Target, a bacteriocin immunity protein from unclassified Streptococcus (possibly one domain of it): MMNYEKMITDVLNDPEVKQNQQLHTLFSKSLSRYLKNHDRTEIAYLVNDISYYLILNNYIAPKIVLDFATKTQKELHRLRGLGSALDMLATSILGFVIKEKVK
Starting binder, an antibody Fv with heavy and light chains: VH: DVQLVESGGGLVQPGGSRKLSCSASGFTFSDSIMHWVRQAPEKGLEWVAYISPRSGFIYYADTVKGRFTISRDDPKNTLFLQMTSLRSEDTAMYYCVRYYYSSPNGLDMFWGQGTTLTVSS VL: DIVMTQATSSVPVTPGESVSISCRSSKSLVFSNGNTALYWFLQRPGQSPQLLIYRGSTRASGVPDRFSGSGSGTAFTLTISRLEAEDVGVYYCMQMYQFPRTFGAGTKLELK

The site on the target is mostly helical: Q22, L26, R33, Y45, D49, Y52, Y53, I55, L56, N57, L89, S92, I93, F96 and E100, with N58 and Y59 in a loop. It mixes greasy side chains, aromatic rings and the acid D49. In the starting design, heavy F57 covers Q22, L26, D49 and Y53, heavy R54 pairs with D49, heavy Y101 reaches I55 and L89, and light F31 rests on N58. Every structure and every verdict on binding here is computed, not measured. Residues are numbered sequentially along each chain. The parent is the best design so far; a mutant replaces it only when predicted to bind better.

Q: Evaluate the effect of heavy Y101→W on the affinity of the binder for the target.
A: Predicted affinity decreases. Y101, in CDR-H3, touches target I55 and L89; W101 turns to Y59 and F96 instead. Heavy P104 loses its backbone H-bond to Y59 and its contact with F96, while the light chain gains a few contacts. Probably the bulkier ring cannot settle where tyrosine did. The starting design remains the parent.

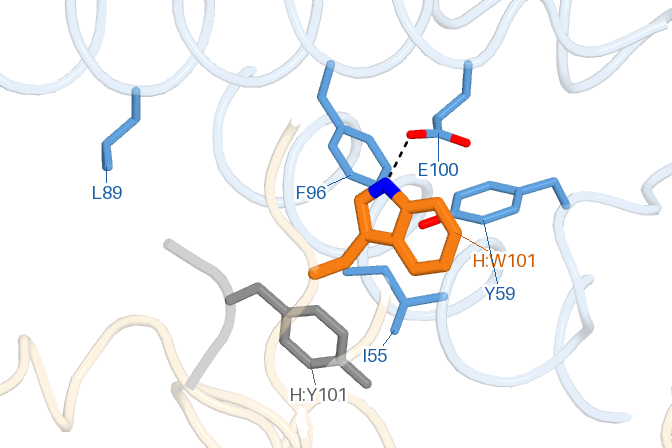
Heavy Y101→W, old side chain gray and new one orange, with target I55, Y59, L89, F96 and E100 in blue. These views use one predicted model apiece and draw its polar contacts as dashes; the description keeps to bonds found in a majority of the models.

Q: I'm worried heavy Y50→D/R54→S/F57→R/Y101→I might wreck binding. Should I be?
A: No, predicted binding stays about level, and the parent is kept. The modelled pose differs, though. D50 and S54 make only marginal contact, so R54's salt bridge with target D49 is gone, but R57 forms one with D49 and lies against Y52. I101 moves to N58 and Y59. One inference is that the new arginine stands in for the old.

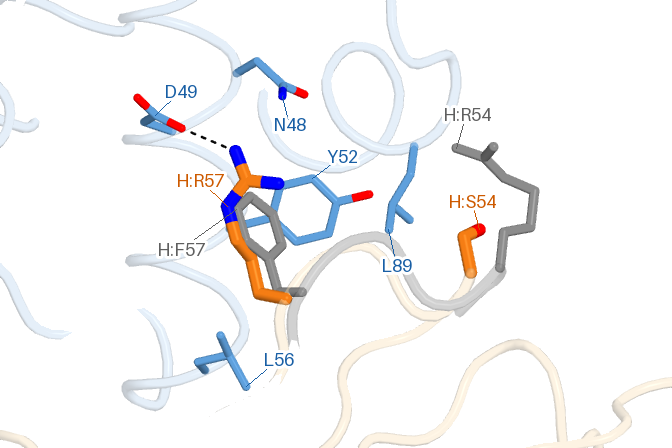
Heavy F57→R and R54→S, the old binder laid onto the new pose, with target N48, D49, Y52, L56 and L89.

Q: I am working through a panel of designs and would really appreciate your view: does heavy F57→I make the binder stick better to the target?
A: Yes, binding is predicted to improve, and I57 is carried forward. In CDR-H2, F57 spreads over target Q22, L26, D49 and Y53; I57 touches only Y52 and Y53. Fewer contacts but a better result suggests that a compact greasy side chain suits the two tyrosines better than a ring lying partly over polar Q22 and charged D49.

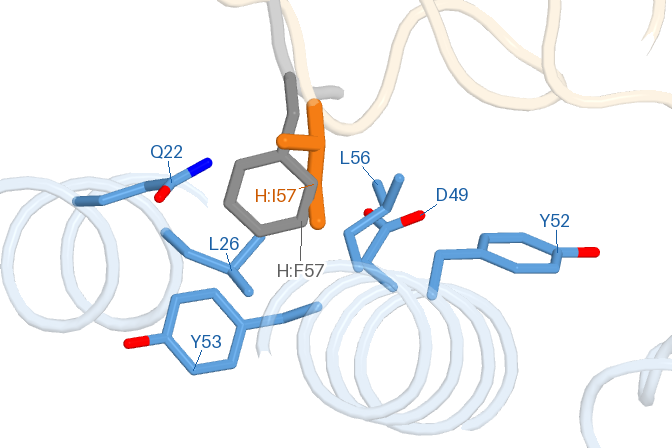
Heavy F57→I, with target Q22, L26, D49, Y52, Y53 and L56.

Q: Describe the change in predicted affinity resulting from heavy I33→V.
A: Predicted affinity falls sharply, so I33 stays. In CDR-H1, V33 still meets target Y52 and L56, just as I33 does. The one listed loss is heavy I57's contact with Y52. Valine is slightly smaller and may fill the spot less well, but the contacts do not really explain so large a drop.

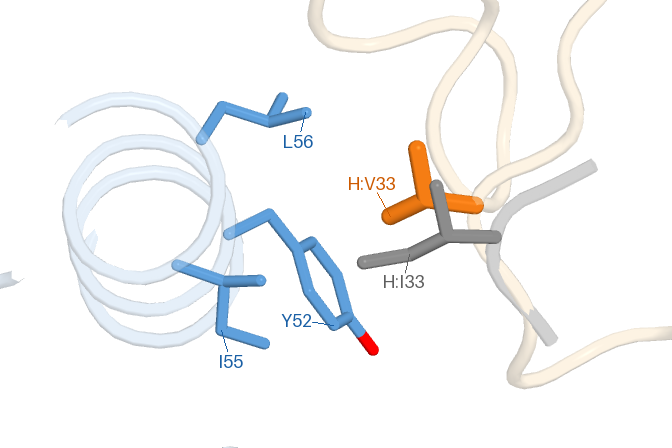
Heavy I33→V, with target Y52, I55 and L56.

Q: Rank heavy R54→K against the parent: which binds the target more strongly?
A: The parent, by a large predicted margin, so R54 stays. In this parent, R54 lies against target Y45 and forms a salt bridge with D87. K54 only grazes D87, and the pose shifts. Since lysine is also positively charged, the inference is that charge alone is not enough here; arginine's larger, flatter end group appears to matter.

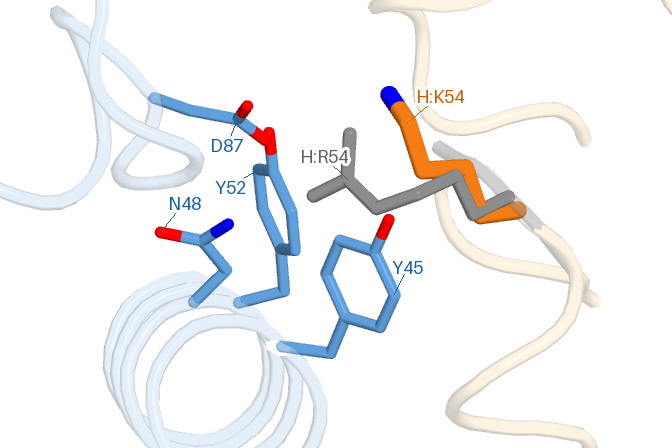
Heavy R54→K, with target Y45, N48, Y52 and D87.

Q: Is it true that heavy Y50→L/S102→A/M109→I with light F99→M would leave binding to the target unaffected?
A: No, binding is predicted to rise, and all four edits are carried forward. L50 keeps Y50's contact with target L56, a greasy match for a greasy residue. Light M99 loses F99's contact with L56, while heavy Y59 gains one with Q22. Heavy 102 and 109 have no steady target contact before or after. No single edit can claim the gain.

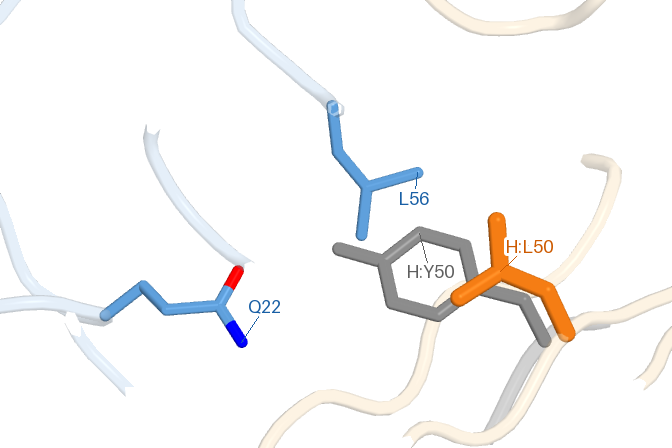
Heavy Y50→L, with target Q22 and L56.

Q: Evaluate the effect of heavy I57→F on the affinity of the binder for the target.
A: Predicted affinity decreases, and I57 stays. This restores the starting residue in the newer parent. I57 touches target Y53; F57 again spreads over Q22, L26, D49 and Y53. The wider coverage does not pay, plausibly because a phenyl ring offers nothing polar to Q22 or D49.

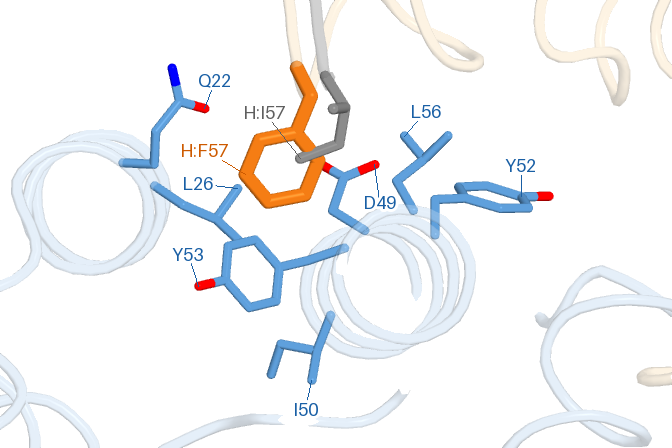
Heavy I57→F, with target Q22, L26, D49, I50, Y52, Y53 and L56.

Q: I'm worried heavy L50→Y/I57→F with light F31→Y/Y97→K might wreck binding. Should I be?
A: Yes, binding is predicted to worsen greatly, and the parent is unchanged. Y50 still meets target L56, F57 takes up its broad contacts, and light Y31 adds I60 to N58. Heavy Y101 even gains an H-bond to Y59, while heavy Y59 loses Q22. I57→F is already unfavorable alone; how the others share the extra loss is unknown.

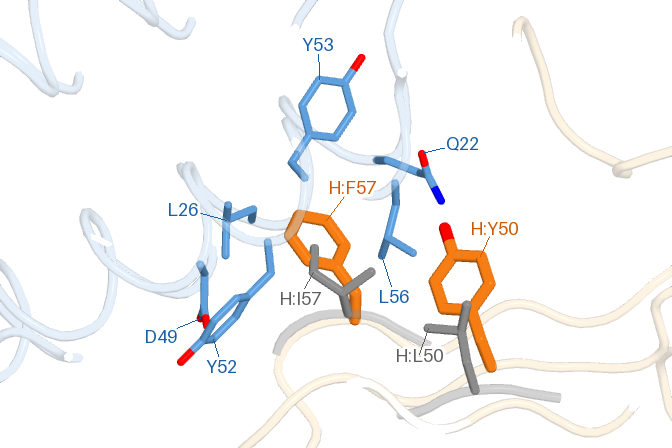
Heavy I57→F and L50→Y, with target Q22, L26, D49, Y52, Y53 and L56.

Q: I am working through a panel of designs and would really appreciate your view: does heavy I33→L/S52→D/G56→L/I57→F make the binder stick better to the target?
A: No, binding is predicted to get worse, and none of the four is kept. L33 and F57 both reach target L56, and heavy R54 now pairs with D49. But S52, which touched Y52, becomes D52, an acid close to the acid D49. That repulsion probably hurts, alongside the unfavorable F57.

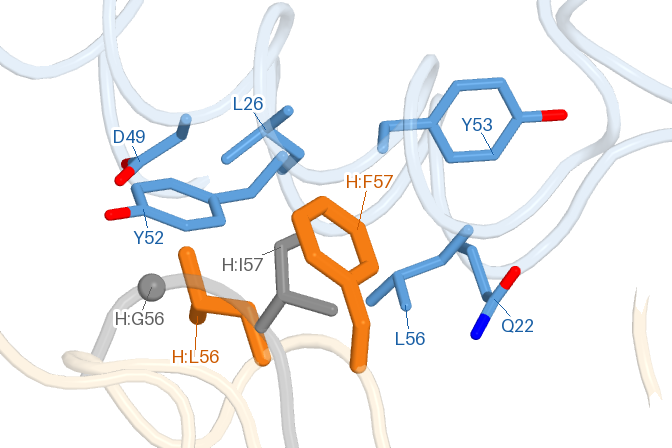
Heavy I57→F and G56→L, with target Q22, L26, D49, Y52, Y53 and L56.

Q: Describe the change in predicted affinity resulting from heavy I33→V/G56→S/Y99→Q with light F31→L.
A: Predicted affinity rises, and all four edits are carried forward. G56 only grazed target L26 and D49; S56 forms an H-bond with D49, a natural partner for a hydroxyl. V33 meets Y52 and L56, heavy D31 gains a backbone H-bond to Y52, and light L31 still rests on N58. Q99 adds little. I33→V did badly alone in an earlier parent, so its effect seems to depend on its surroundings, and the gain belongs to the set.

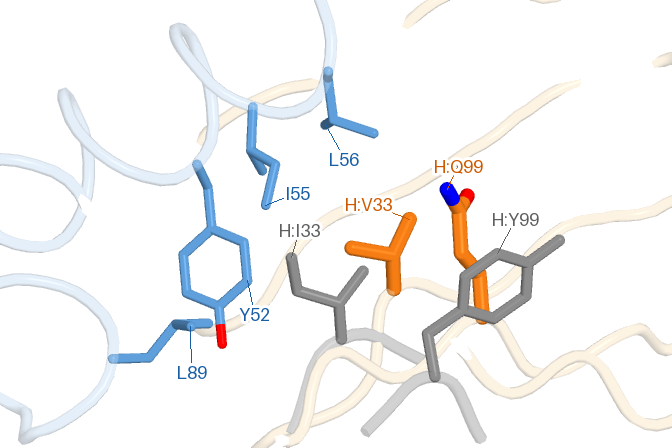
Heavy I33→V and Y99→Q, with target Y52, I55, L56 and L89.

Q: Rank heavy P104→V with light L31→I/S32→G/R101→I against the parent: which binds the target more strongly?
A: The parent is predicted to bind more strongly, and it stays. Heavy V104 trades target I93 for F96 while keeping S92, and light I31 still sits on N58. The clearest loss is at light 101, in CDR-L3: R101's side chain H-bonds to the backbone of L56, and isoleucine cannot. That may contribute, but the edits came together.

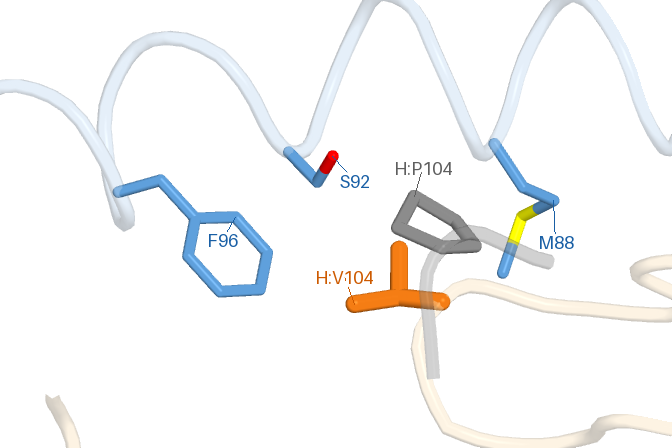
Heavy P104→V, the old binder laid onto the new pose, with target M88, S92 and F96.

Q: Is it true that heavy S30→R/R54→L/S56→L with light Y97→D would leave binding to the target unaffected?
A: No, binding is predicted to drop steeply, and the parent stays. L54 cannot replace R54's salt bridge with target D49, and L56 loses S56's H-bond to the same acid. Backbone H-bonds from light 97 to N58 and heavy I58 to Q22 also vanish. Leaving D49 without polar partners is a likely cause, though the shares are unknown.

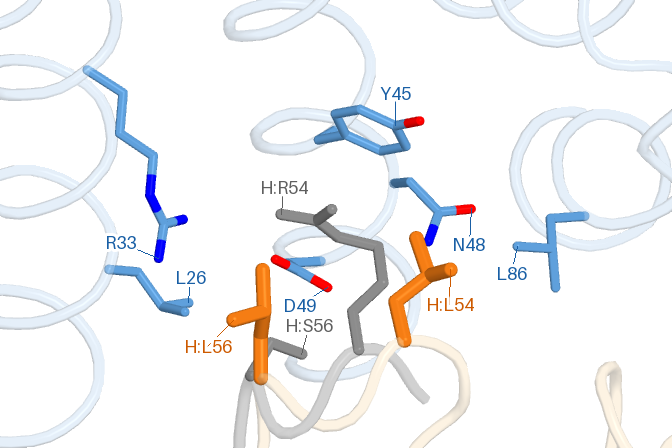
Heavy R54→L and S56→L, with target L26, R33, Y45, N48, D49 and L86.

Q: Evaluate the effect of heavy S56→L on the affinity of the binder for the target.
A: Predicted affinity decreases by a large amount, and S56 stays. Here the edit stands alone. L56 touches target L26 as well as D49, but the H-bond to D49 is gone, and heavy S52 loses Y52. Greasy contact with L26 apparently does not repay the lost polar one with D49.

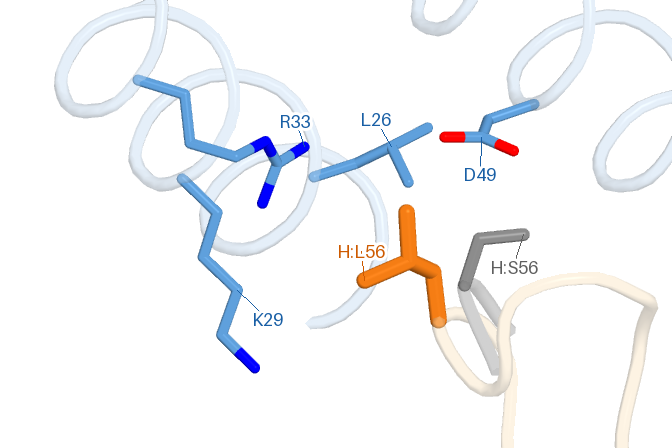
Heavy S56→L, with target L26, K29, R33 and D49.

Q: I'm worried heavy R54→Y/I58→V/Y59→H with light S32→G might wreck binding. Should I be?
A: Yes, binding is predicted to be far worse, and the parent stays. In the parent, R54 pairs with target D49, I58's backbone H-bonds to Q22, and Y59 touches Q22 and H-bonds to N57. The mutant's modelled pose is too uncertain to read new contacts from. Losing the positive charge facing D49 is a plausible factor, not an isolated one.

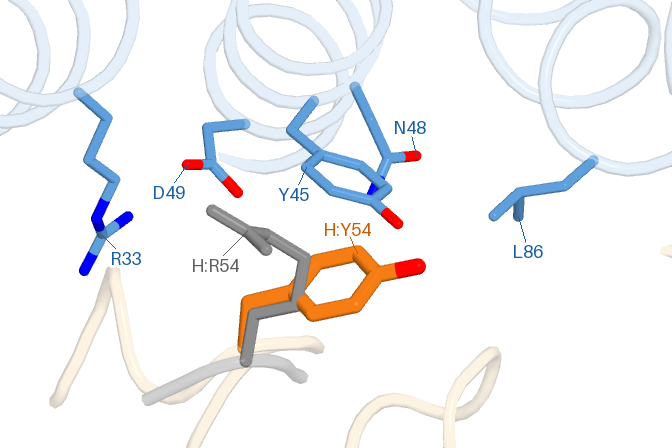
Heavy R54→Y, with target R33, Y45, N48, D49 and L86.

Q: I am working through a panel of designs and would really appreciate your view: does heavy Y59→T/Y101→K with light L31→V/S32→D make the binder stick better to the target?
A: No, it is predicted to make binding worse, and the parent stays. T59 H-bonds to target Q22 but gives up N57. K101 keeps I55 but swaps L89 for F96, a greasy setting that probably suits a charged side chain poorly. Light V31 still rests on N58. The pose shifts, and heavy S52 loses Y52.

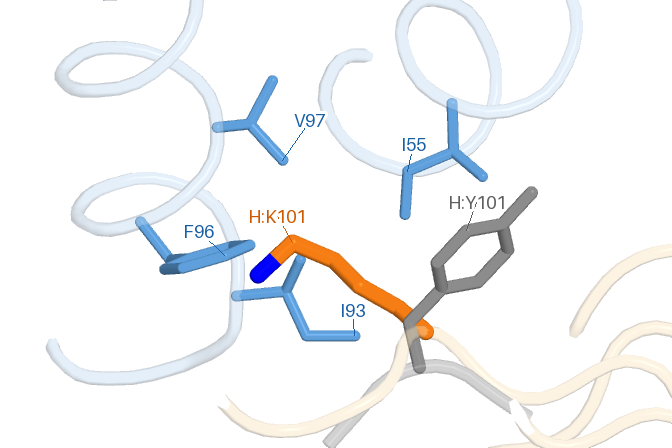
Heavy Y101→K, the old binder laid onto the new pose, with target I55, I93, F96 and V97.

Q: Describe the change in predicted affinity resulting from heavy L50→G/S56→F/Y101→L with light N33→D.
A: Predicted affinity falls by a wide margin, and the parent stays. Its L50 touches target L56, S56 H-bonds to D49, and Y101 meets I55 and L89. No trustworthy pose emerges for the mutant, so its contacts cannot be compared. Glycine has no side chain to offer L56, and phenylalanine cannot H-bond to D49; either could matter.

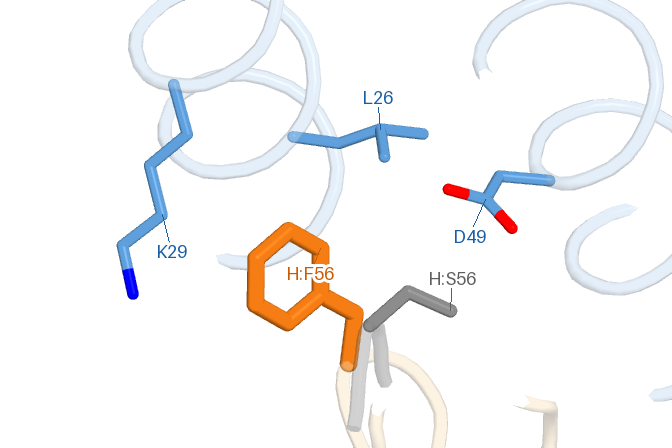
Heavy S56→F, with target L26, K29 and D49.

Q: Rank heavy R54→Y/S56→A/S103→G with light Y97→F against the parent: which binds the target more strongly?
A: The parent, by a large predicted margin, so it stays. Y54 merely grazes target N48, losing the salt bridge with D49, and A56 still touches D49 but cannot H-bond to it. Light F97 keeps its backbone H-bond to N58. The weakened polar contact with D49 is the likeliest reason, though the edits are not separated.

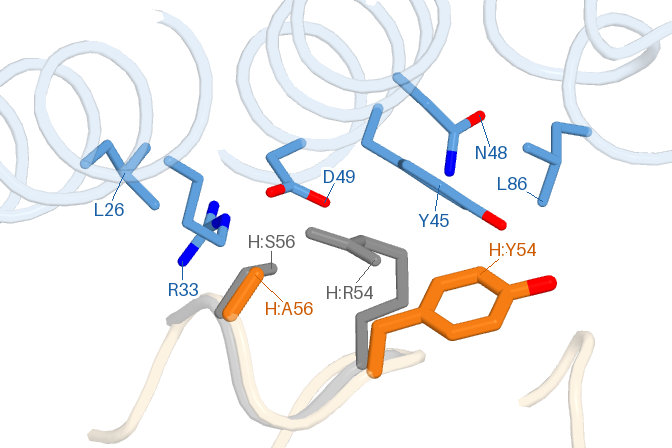
Heavy R54→Y and S56→A, with target L26, R33, Y45, N48, D49 and L86.

Q: Which design is the overall best, and how does it differ from the start?
A: It is the parent set by heavy I33→V/G56→S/Y99→Q with light F31→L, which also carries heavy F57→I, Y50→L, S102→A and M109→I and light F99→M. It is predicted to bind far better than the starting design.
Final design: VH: DVQLVESGGGLVQPGGSRKLSCSASGFTFSDSVMHWVRQAPEKGLEWVALISPRSSIIYYADTVKGRFTISRDDPKNTLFLQMTSLRSEDTAMYYCVRQYYASPNGLDIFWGQGTTLTVSS VL: DIVMTQATSSVPVTPGESVSISCRSSKSLVLSNGNTALYWFLQRPGQSPQLLIYRGSTRASGVPDRFSGSGSGTAFTLTISRLEAEDVGVYYCMQMYQMPRTFGAGTKLELK

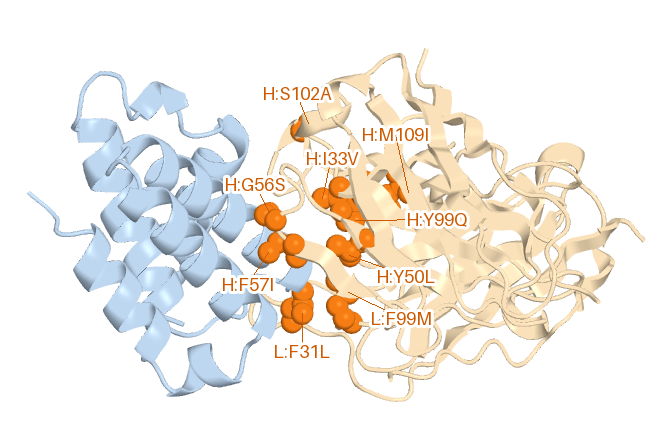
The whole final complex, target pale blue and binder pale orange, with side chains that differ from the start as orange spheres.

Q: What does this target want from a binder?
A: The predictions favor a CDR-H2 that answers target D49 with polar groups and the nearby Y52, Y53 and L56 with compact greasy ones. At heavy 54, keep arginine: lysine alone is far worse, and leucine and tyrosine appear only in losing sets. Serine there came out level, but only beside a new arginine at 57. At heavy 56, serine is favored; leucine alone is far worse, and alanine and phenylalanine fall in losing sets. At heavy 57, isoleucine beats phenylalanine in both direct swaps, so more contact is not always better. At heavy 50, leucine suits L56, though it was never tested alone.

In CDR-H3, tyrosine at heavy 101 fits I55 and L89: tryptophan alone is worse, and no set replacing this tyrosine does better. Heavy 33 needs a small greasy residue, but valine's value depends on context. Heavy Y59 and light R101 look worth keeping for their H-bonds, on evidence from mixed sets only. Light 31 tolerates several greasy residues against N58 without a clear ranking. Avoid an acid at heavy 52, close to D49, and avoid giving up the polar partners of D49 for extra greasy surface.